# Side-chain changes in a minibinder against a COQ10 START domain protein

The binder covers a largely hydrophobic surface of the coenzyme Q-binding protein COQ10 START domain-containing protein. Helical leucines and phenylalanines form much of this surface, bordered by loops, a strand edge and several charged residues. The binder is a 64-residue minibinder with two helices. All structures and binding effects described here are computational predictions, not measurements.

Target sequence: MPTVNRTALVRHTPQQMFDLVNDFERYPEFLPGCRRARLLERDDVHLIGEMTLGRAGVEQTITTRNNLFAPERIEMSLVKGPFKRLTGRWLFIPMGEDACKVSLEMDFEFSNRLLGMAFGKLFQQIAGQLVDAFTKRADELYGR

Starting binder sequence: MLSKEERRRRLREEAHRRLEEERRRVEAALRAAGASEEDIQLHRALFQVAKAMVDWRVEVLFED

This is the structural model for those sequences.
């Protein structure tokens, strides 16, 4: 079962990074390949969102639920989409006053095994680039 | 002696060429294995995300 892991040290607080990852509707502004993001539900402990990936004519929409444990953890699972299973976990571990270790772990399963084999390495790169994209956005928003 | 812009363009074009070659190979293998059209469409969408990520990475490499 494919698992994607990425960890990075960033010069932003856990709360800053948590807020950024939780700001679902702004994803199309900075996440490569994200065309639209629509918030369906939100309160202090959960978020349900719909994300459209790809480009015109070749798009895929997924709906996910995020359980929120501010500011340390976000747990994501698939509500609706083309995967057999998709889960994820963000961790924001304090590293002093103005930094944290950001960790993203994702587990996914395709119904077609060949598709899973073809995308395993690519998803490792995607997870790393996701963390980098959030870090770059944080630098723009919060200064660094 | 290539300009910064020309080096960026060439890197992006080569990356796109490699990605498209891979896309065609994987799609052909999926079809030969009897994959559903849903699997094919998922593969195509994921490929577009990969392409967008490559474009983003190339832009970051050529930032001042």
């Amino acid at each position: 079962m494919p698992t994607v892991n990425r960890t990075a040290l960033v010069r932003h607080t856990p709360q800053q990074m948590f807020d950024l990852v939780n700001d679902f509707e702004r994803y199309p502004e900075f996440l490569p390949g994200c065309r639209r993001a629509r918030l369906l539900e939100r309160d202090d402990v959960h978020l349900i969102g719909e994300m459209t990936l790809g480009r015109a004519g070749v798009e895929q929409t997924i709906t996910t639920r995020n359980n929120l444990f501010a500011p340390e953890r976000i747990e994501m699972s698939l509500v609706k989409g083309p995967f057999k299973r998709l889960t994820g976990r963000w961790l924001f571990i304090p590293m002093g006053e103005d930094a944290c270790k950001v960790s993203l772990e994702m587990d996914f399963e395709f119904s077609n095994r060949l598709l899973g084999m073809a995308f395993g390495k690519l998803f490792q790169q995607i997870a790393g680039q996701l963390v980098d994209a959030f870090t770059k956005r944080a630098d723009e928003l919060y200064g660094r | 002696m290539l300009s910064k812009e020309e080096r960026r363009r060439r890197l992006r074009e080569e990356a796109h060429r490699r990605l498209e070659e891979e896309r065609r190979r994987v799609e052909a293998a999926l079809r030969a294995a009897g994959a559903s059209e849903e699997d094919i469409q998922l593969h195509r969408a994921l490929f577009q995300v990969a392409k967008a990520m490559v474009d983003w990475r190339v832009e970051v490499l050529f930032e001042d």

Binder helix 2 supplies most of the starting interface, reaching from target P82 and F110 to P32 and K136, while helix 1 rests against target L114, L115 and A118. Each mutant is built on and compared with the current lead, the best design up to that point. Mutations always refer to the binder.

## Mutant 1

A45V/W56F/V60R, all in helix 2, is a better predicted binder than the starting design. Binder A45 reaches only target Q60, whereas valine also meets L53, V58 and E59. Positions 56 and 60 keep their partners. Fuller packing against the strand edge plausibly contributes, although no mutation is tested alone. All three are carried forward.

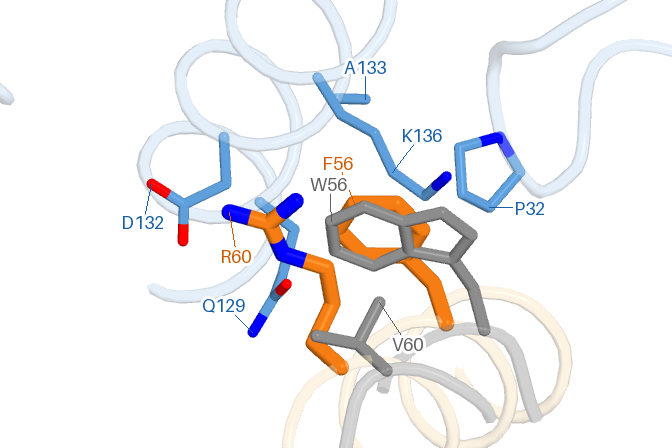
W56F and V60R near target P32, D132, A133 and K136, with old side chains gray, new ones orange and target residues blue. Each close-up shows one of several predicted models, with close polar atoms joined by dashes; the text goes by what most predictions agree on, which may be fewer bonds.

## Mutant 2

V45I/R57K/R60H is expected to hurt binding badly. Isoleucine at 45 loses target L53, while the other new side chains keep the old contacts, faint with Q129 and firmer with K136. The strand edge may suit valine's shape better, but so small a contact change hardly explains the outcome.

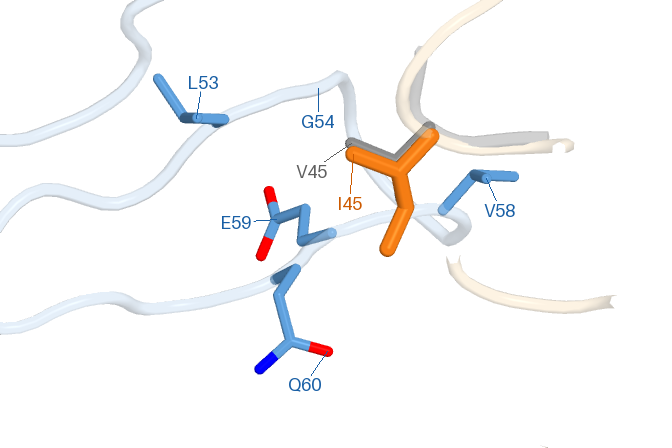
V45I beside target L53, V58, E59 and Q60.

## Mutant 3

L42M/A52V/E63V gives a much poorer predicted binder. Methionine trades target F110 for Q60 and F83, and valine at 52 adds G33 to its P32 contact. Binder E63, in the terminal loop, gives up its salt bridge to target K136. Crowding at 52 or the lost charge pair could be responsible.

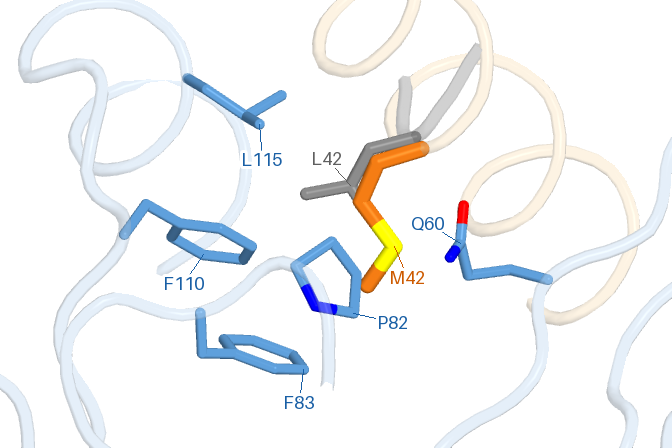
L42M among target Q60, P82, F83, F110 and L115.

## Mutant 4

L42V/F47L/F56Y is expected to weaken binding. Valine at 42 retains only target P82, and tyrosine at 56 loses D132. Binder F47 lies against target F119, whereas leucine merely grazes L122, so the loss of aromatic packing is one possible cause.

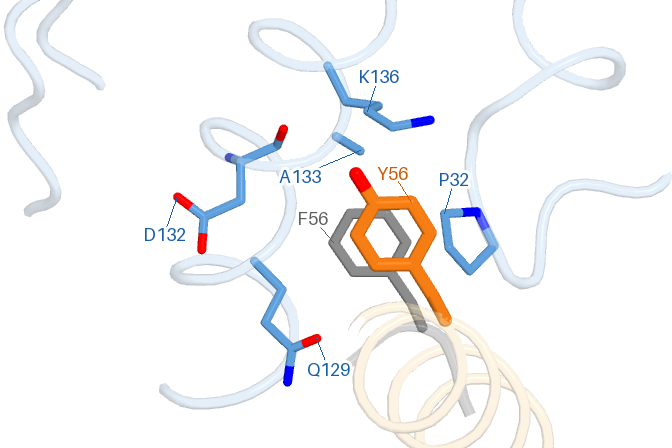
F56Y near target P32, D132, A133 and K136.

## Mutant 5

V49Y alone makes a far poorer predicted binder. This helix 2 valine lightly touches target P32, G33, L53, G54 and I126. Tyrosine presses against P32, G33 and I126, while binder M53 loses P32, I126 and L130. The ring probably overfills a tight space and displaces the side chain one turn along.

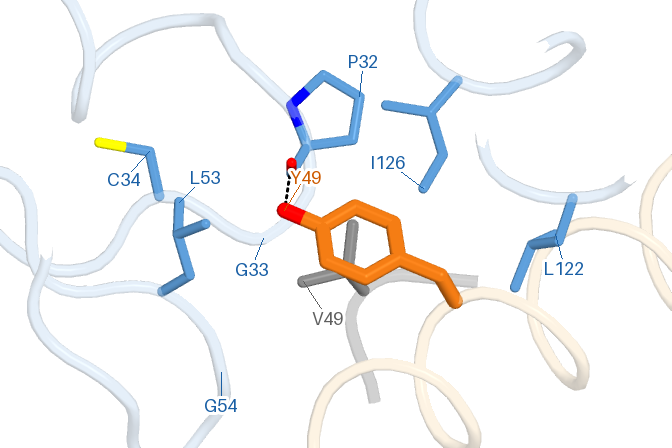
V49Y amid target P32, G33, L53, G54 and I126.

## Mutant 6

I40V/L42K/Q48E is expected to help binding. Position 40 has no lasting target contact either way, and lysine at 42 keeps P82 but loses F110 and L115. Glutamate at 48 preserves glutamine's contacts with target G54, R55 and V58 and adds a salt bridge to R55. On helix 1, binder V26 and L30 gain target F119.

The charge pair is an attractive explanation, though it is not isolated. This mutant becomes the current lead.

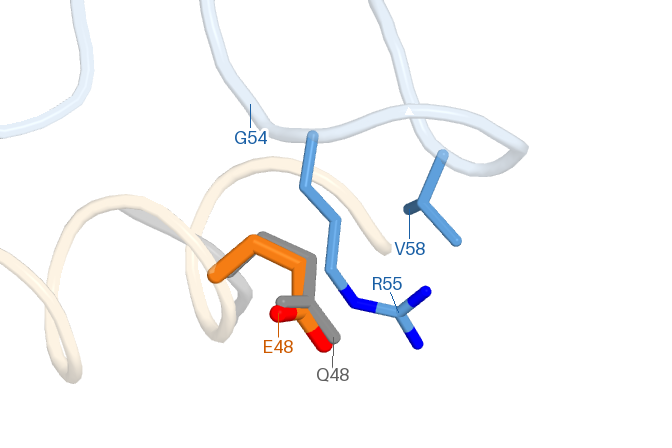
Q48E beside target G54, R55 and V58.

## Mutant 7

With E21A/M53V/R60V, predicted binding is much poorer, and the model cannot place the binder reliably. In the current lead, helix 1 residue E21 makes no stable contact, R60 rests on target K136, and M53 spans target P32, I126 and Q129. Valine may be too short to cover that span.

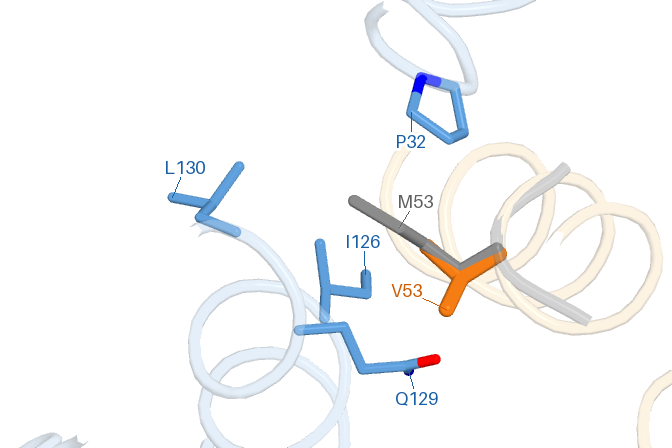
M53V, overlaid on the earlier design's pose, near target P32, I126, Q129 and L130.

## Mutant 8

K42Y/L46F/R60A is expected to hurt greatly and yields no dependable binding arrangement. Binder L46 normally nestles against target F110, F119 and I126, where a rigid ring might not fit. The replacement of K42 beside target P82 and of R60 beside K136 may also contribute.

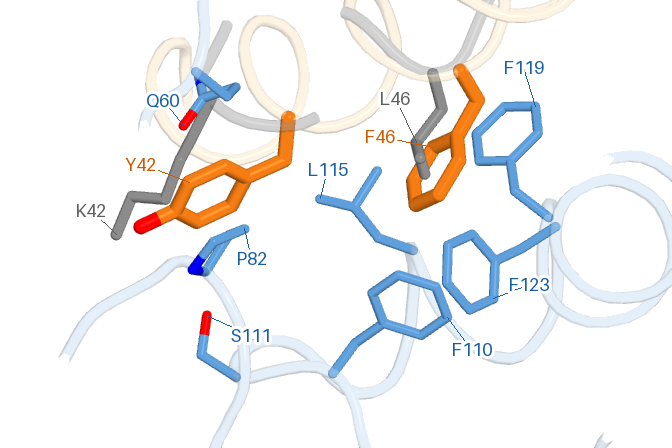
L46F and K42Y near target P82, F110, L115 and F119.

## Mutant 9

A35I leaves predicted binding essentially unchanged. Isoleucine in the loop between the helices firms up alanine's marginal contact with target L114, but binder A33 loses that same leucine. One contact apparently replaces another, and the current lead stands.

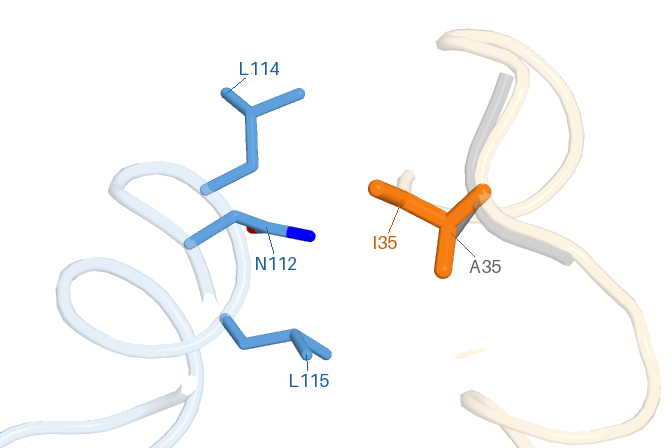
A35I beside target N112, L114 and L115.

## Mutant 10

L46V is a poorer predicted binder. Valine keeps target F119 but exchanges F110 and I126 for F83 and F123, and binder V26 and L30 both lose F119. The shorter side chain seems to fill this hydrophobic hollow less well, with consequences reaching helix 1.

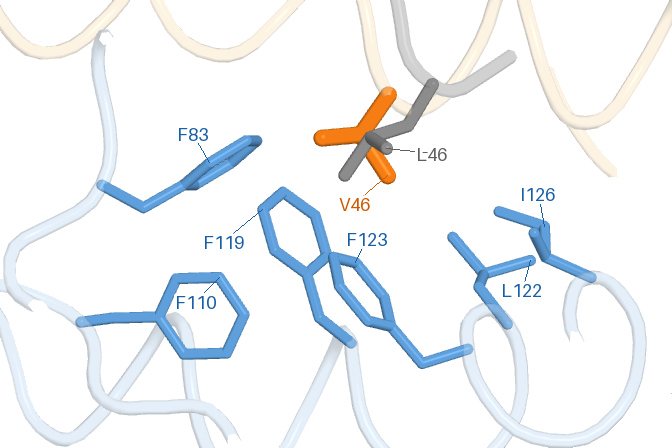
L46V among target F83, F110, F119, F123 and I126.

## Mutant 11

V26Y/L46I/E48F is expected to be very damaging, and its position on the target is uncertain. Phenylalanine at 48 cannot form the salt bridge to target R55, while positions 26 and 46 both change shape beside target F119. Their separate effects cannot be distinguished.

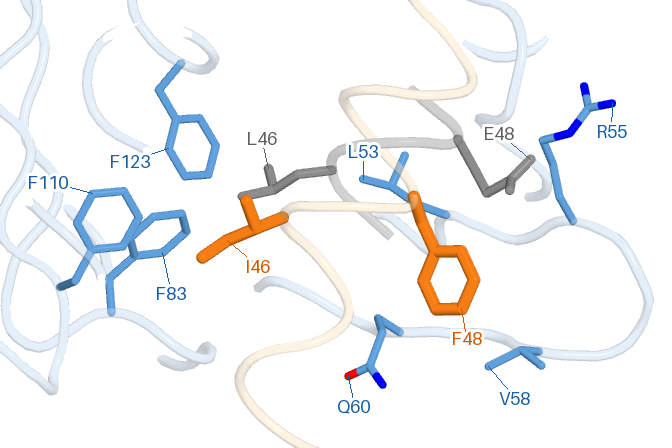
E48F and L46I near target R55, V58, F110 and F123.

## Mutant 12

V26R/K42N/F56G is a much poorer predicted binder, with no trustworthy model of the complex. Arginine puts a charge where valine meets target F119, and asparagine shortens the side chain beside P82. Glycine removes the ring covering target P32, D132, A133 and K136, and may also destabilize helix 2.

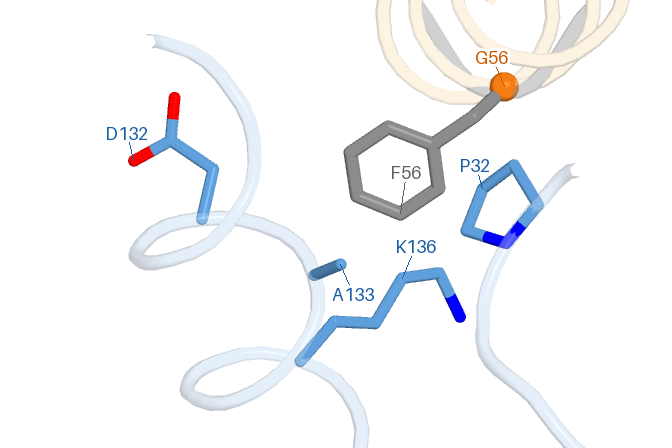
F56G, superimposed on the earlier design's pose, near target P32, D132, A133 and K136.

## Mutant 13

H43F/A52D/F56W is expected to hurt binding. Phenylalanine keeps histidine's hydrophobic partners, target F110, L115 and F119, but cannot hydrogen-bond to the P82 backbone. Tryptophan retains the contacts at 56. Binder D52 and D55 gain salt bridges to target R55, and binder R57 gains one to D132. These may fail to offset the lost hydrogen bond or the cost of placing aspartate against target P32.

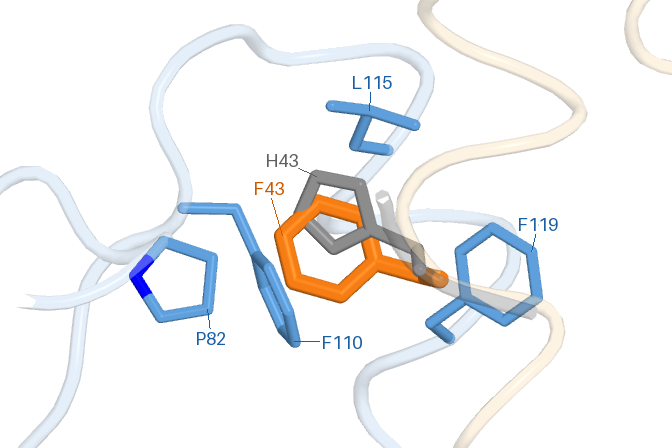
H43F among target P82, F110, L115 and F119.

## Mutant 14

L30K/L46F/A50Q sharply lowers predicted binding and leaves the binder's placement unresolved. Lysine brings charge to the helix 1 position covering target L114, L115, A118 and F119. The other mutations enlarge two side chains facing target I126. Both buried charge and crowding are plausible causes.

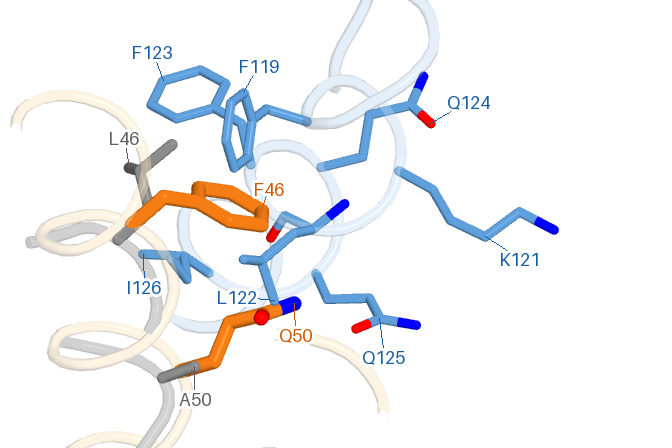
L46F and A50Q, laid over the earlier design's pose, near target F119, L122, F123 and I126.

## Mutant 15

A33Q/D39E/A52G is expected to hurt substantially. Glutamine only brushes target N112 and L114, glutamate loses aspartate's contact with L115, and glycine barely reaches P32. Binder V26 and L30 also lose target F119. The interface appears to loosen at several points.

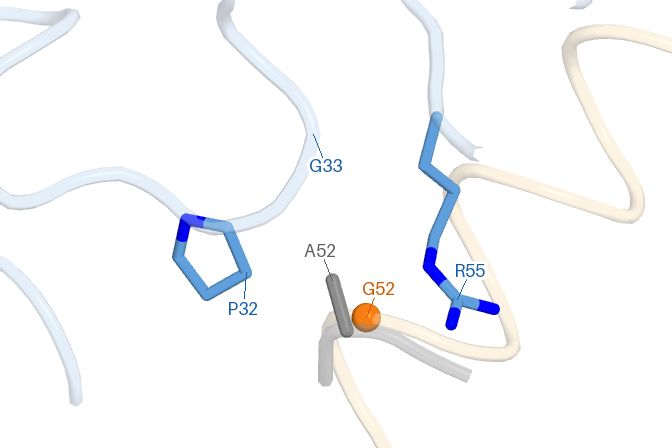
A52G beside target P32, G33 and R55.

## Mutant 16

M53F is a better predicted binder. Phenylalanine meets the same target residues as methionine, P32, I126 and Q129, so new partners do not explain the gain. A broad, less flexible ring may fill this site more snugly. The mutation joins the current lead.

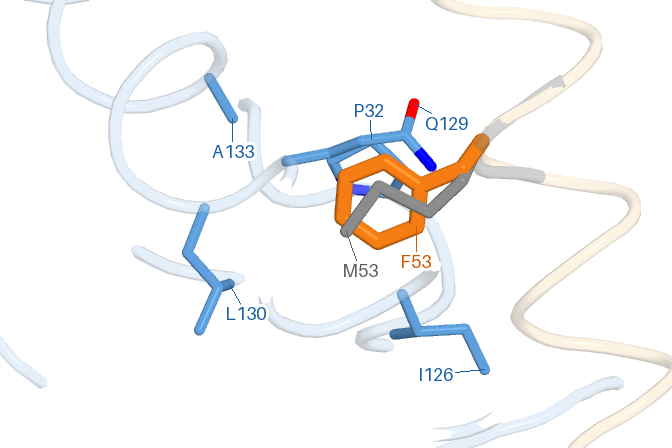
M53F among target P32, I126, Q129 and L130.

## Mutant 17

L46V, now alongside binder F53, is expected to hurt binding. Valine keeps target F119 and L122 but loses F110 and I126, while binder L30 loses A118 and F119. The same losses occur in mutant 10, supporting the inference that this site needs leucine's reach.

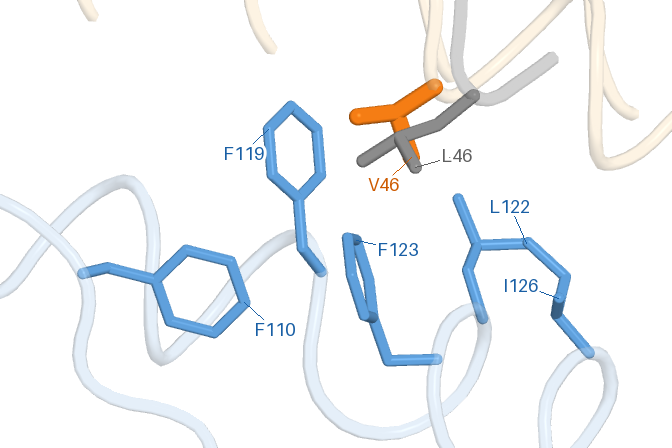
L46V among target F110, F119, L122 and I126.

## Mutant 18

H43R/F53K/E63K is a far poorer predicted binder, and no reliable complex emerges. Positive charges replace the histidine beside target F110, L115 and F119 and the ring against P32 and I126, both largely nonpolar settings. Lysine at 63 could also repel target K136, which the glutamate only lightly touches.

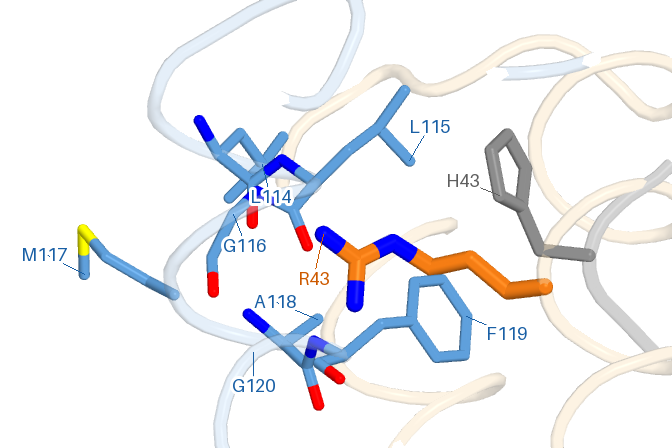
H43R, overlaid on the earlier design's pose, near target L114, L115, A118 and F119.

## The resulting design

The best design is mutant 16, which carries I40V/L42K/A45V/Q48E/M53F/W56F/V60R. It is a far better predicted binder than the starting design, and its interface is modelled with confidence.

Final binder sequence: MLSKEERRRRLREEAHRRLEEERRRVEAALRAAGASEEDVQKHRVLFEVAKAFVDFRVERLFED

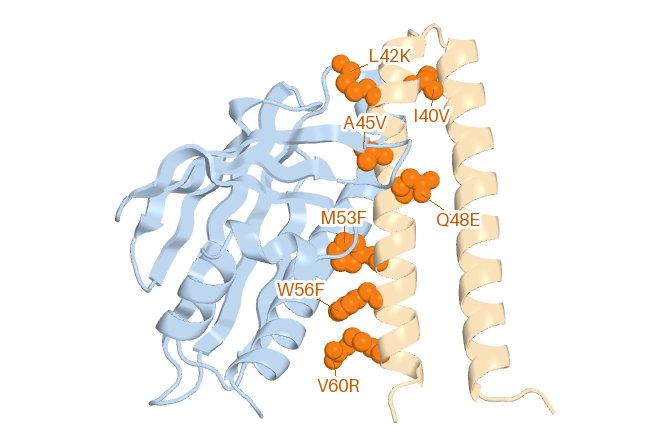
The final complex, with the target pale blue, the binder pale orange and side chains that differ from the start as orange spheres.

## What the target wants from a binder

The predictions favor a closely fitted hydrophobic face on helix 2. Single mutations give the clearest evidence: leucine over valine at binder position 46, against target F110, F119 and I126; valine over tyrosine at 49; and phenylalanine over methionine at 53, between target P32 and I126.

Combined mutations suggest, less firmly, valine at 45 on the strand edge, alanine at 52, and phenylalanine at 47 and 56. Binder V26 and L30 supply nonpolar cover for target F119. The favored polar partners are histidine at 43 for the target P82 backbone and glutamate at 48 for target R55, while positions 42 and 60 accommodate lysine and arginine.

The predictions disfavor bulk at 49 and shortening at 46. They also caution against charge at 26, 30, 43 or 53 and glycine at 52 or 56, although these appear only in combination. Extra contacts or salt bridges alone do not ensure better predicted binding.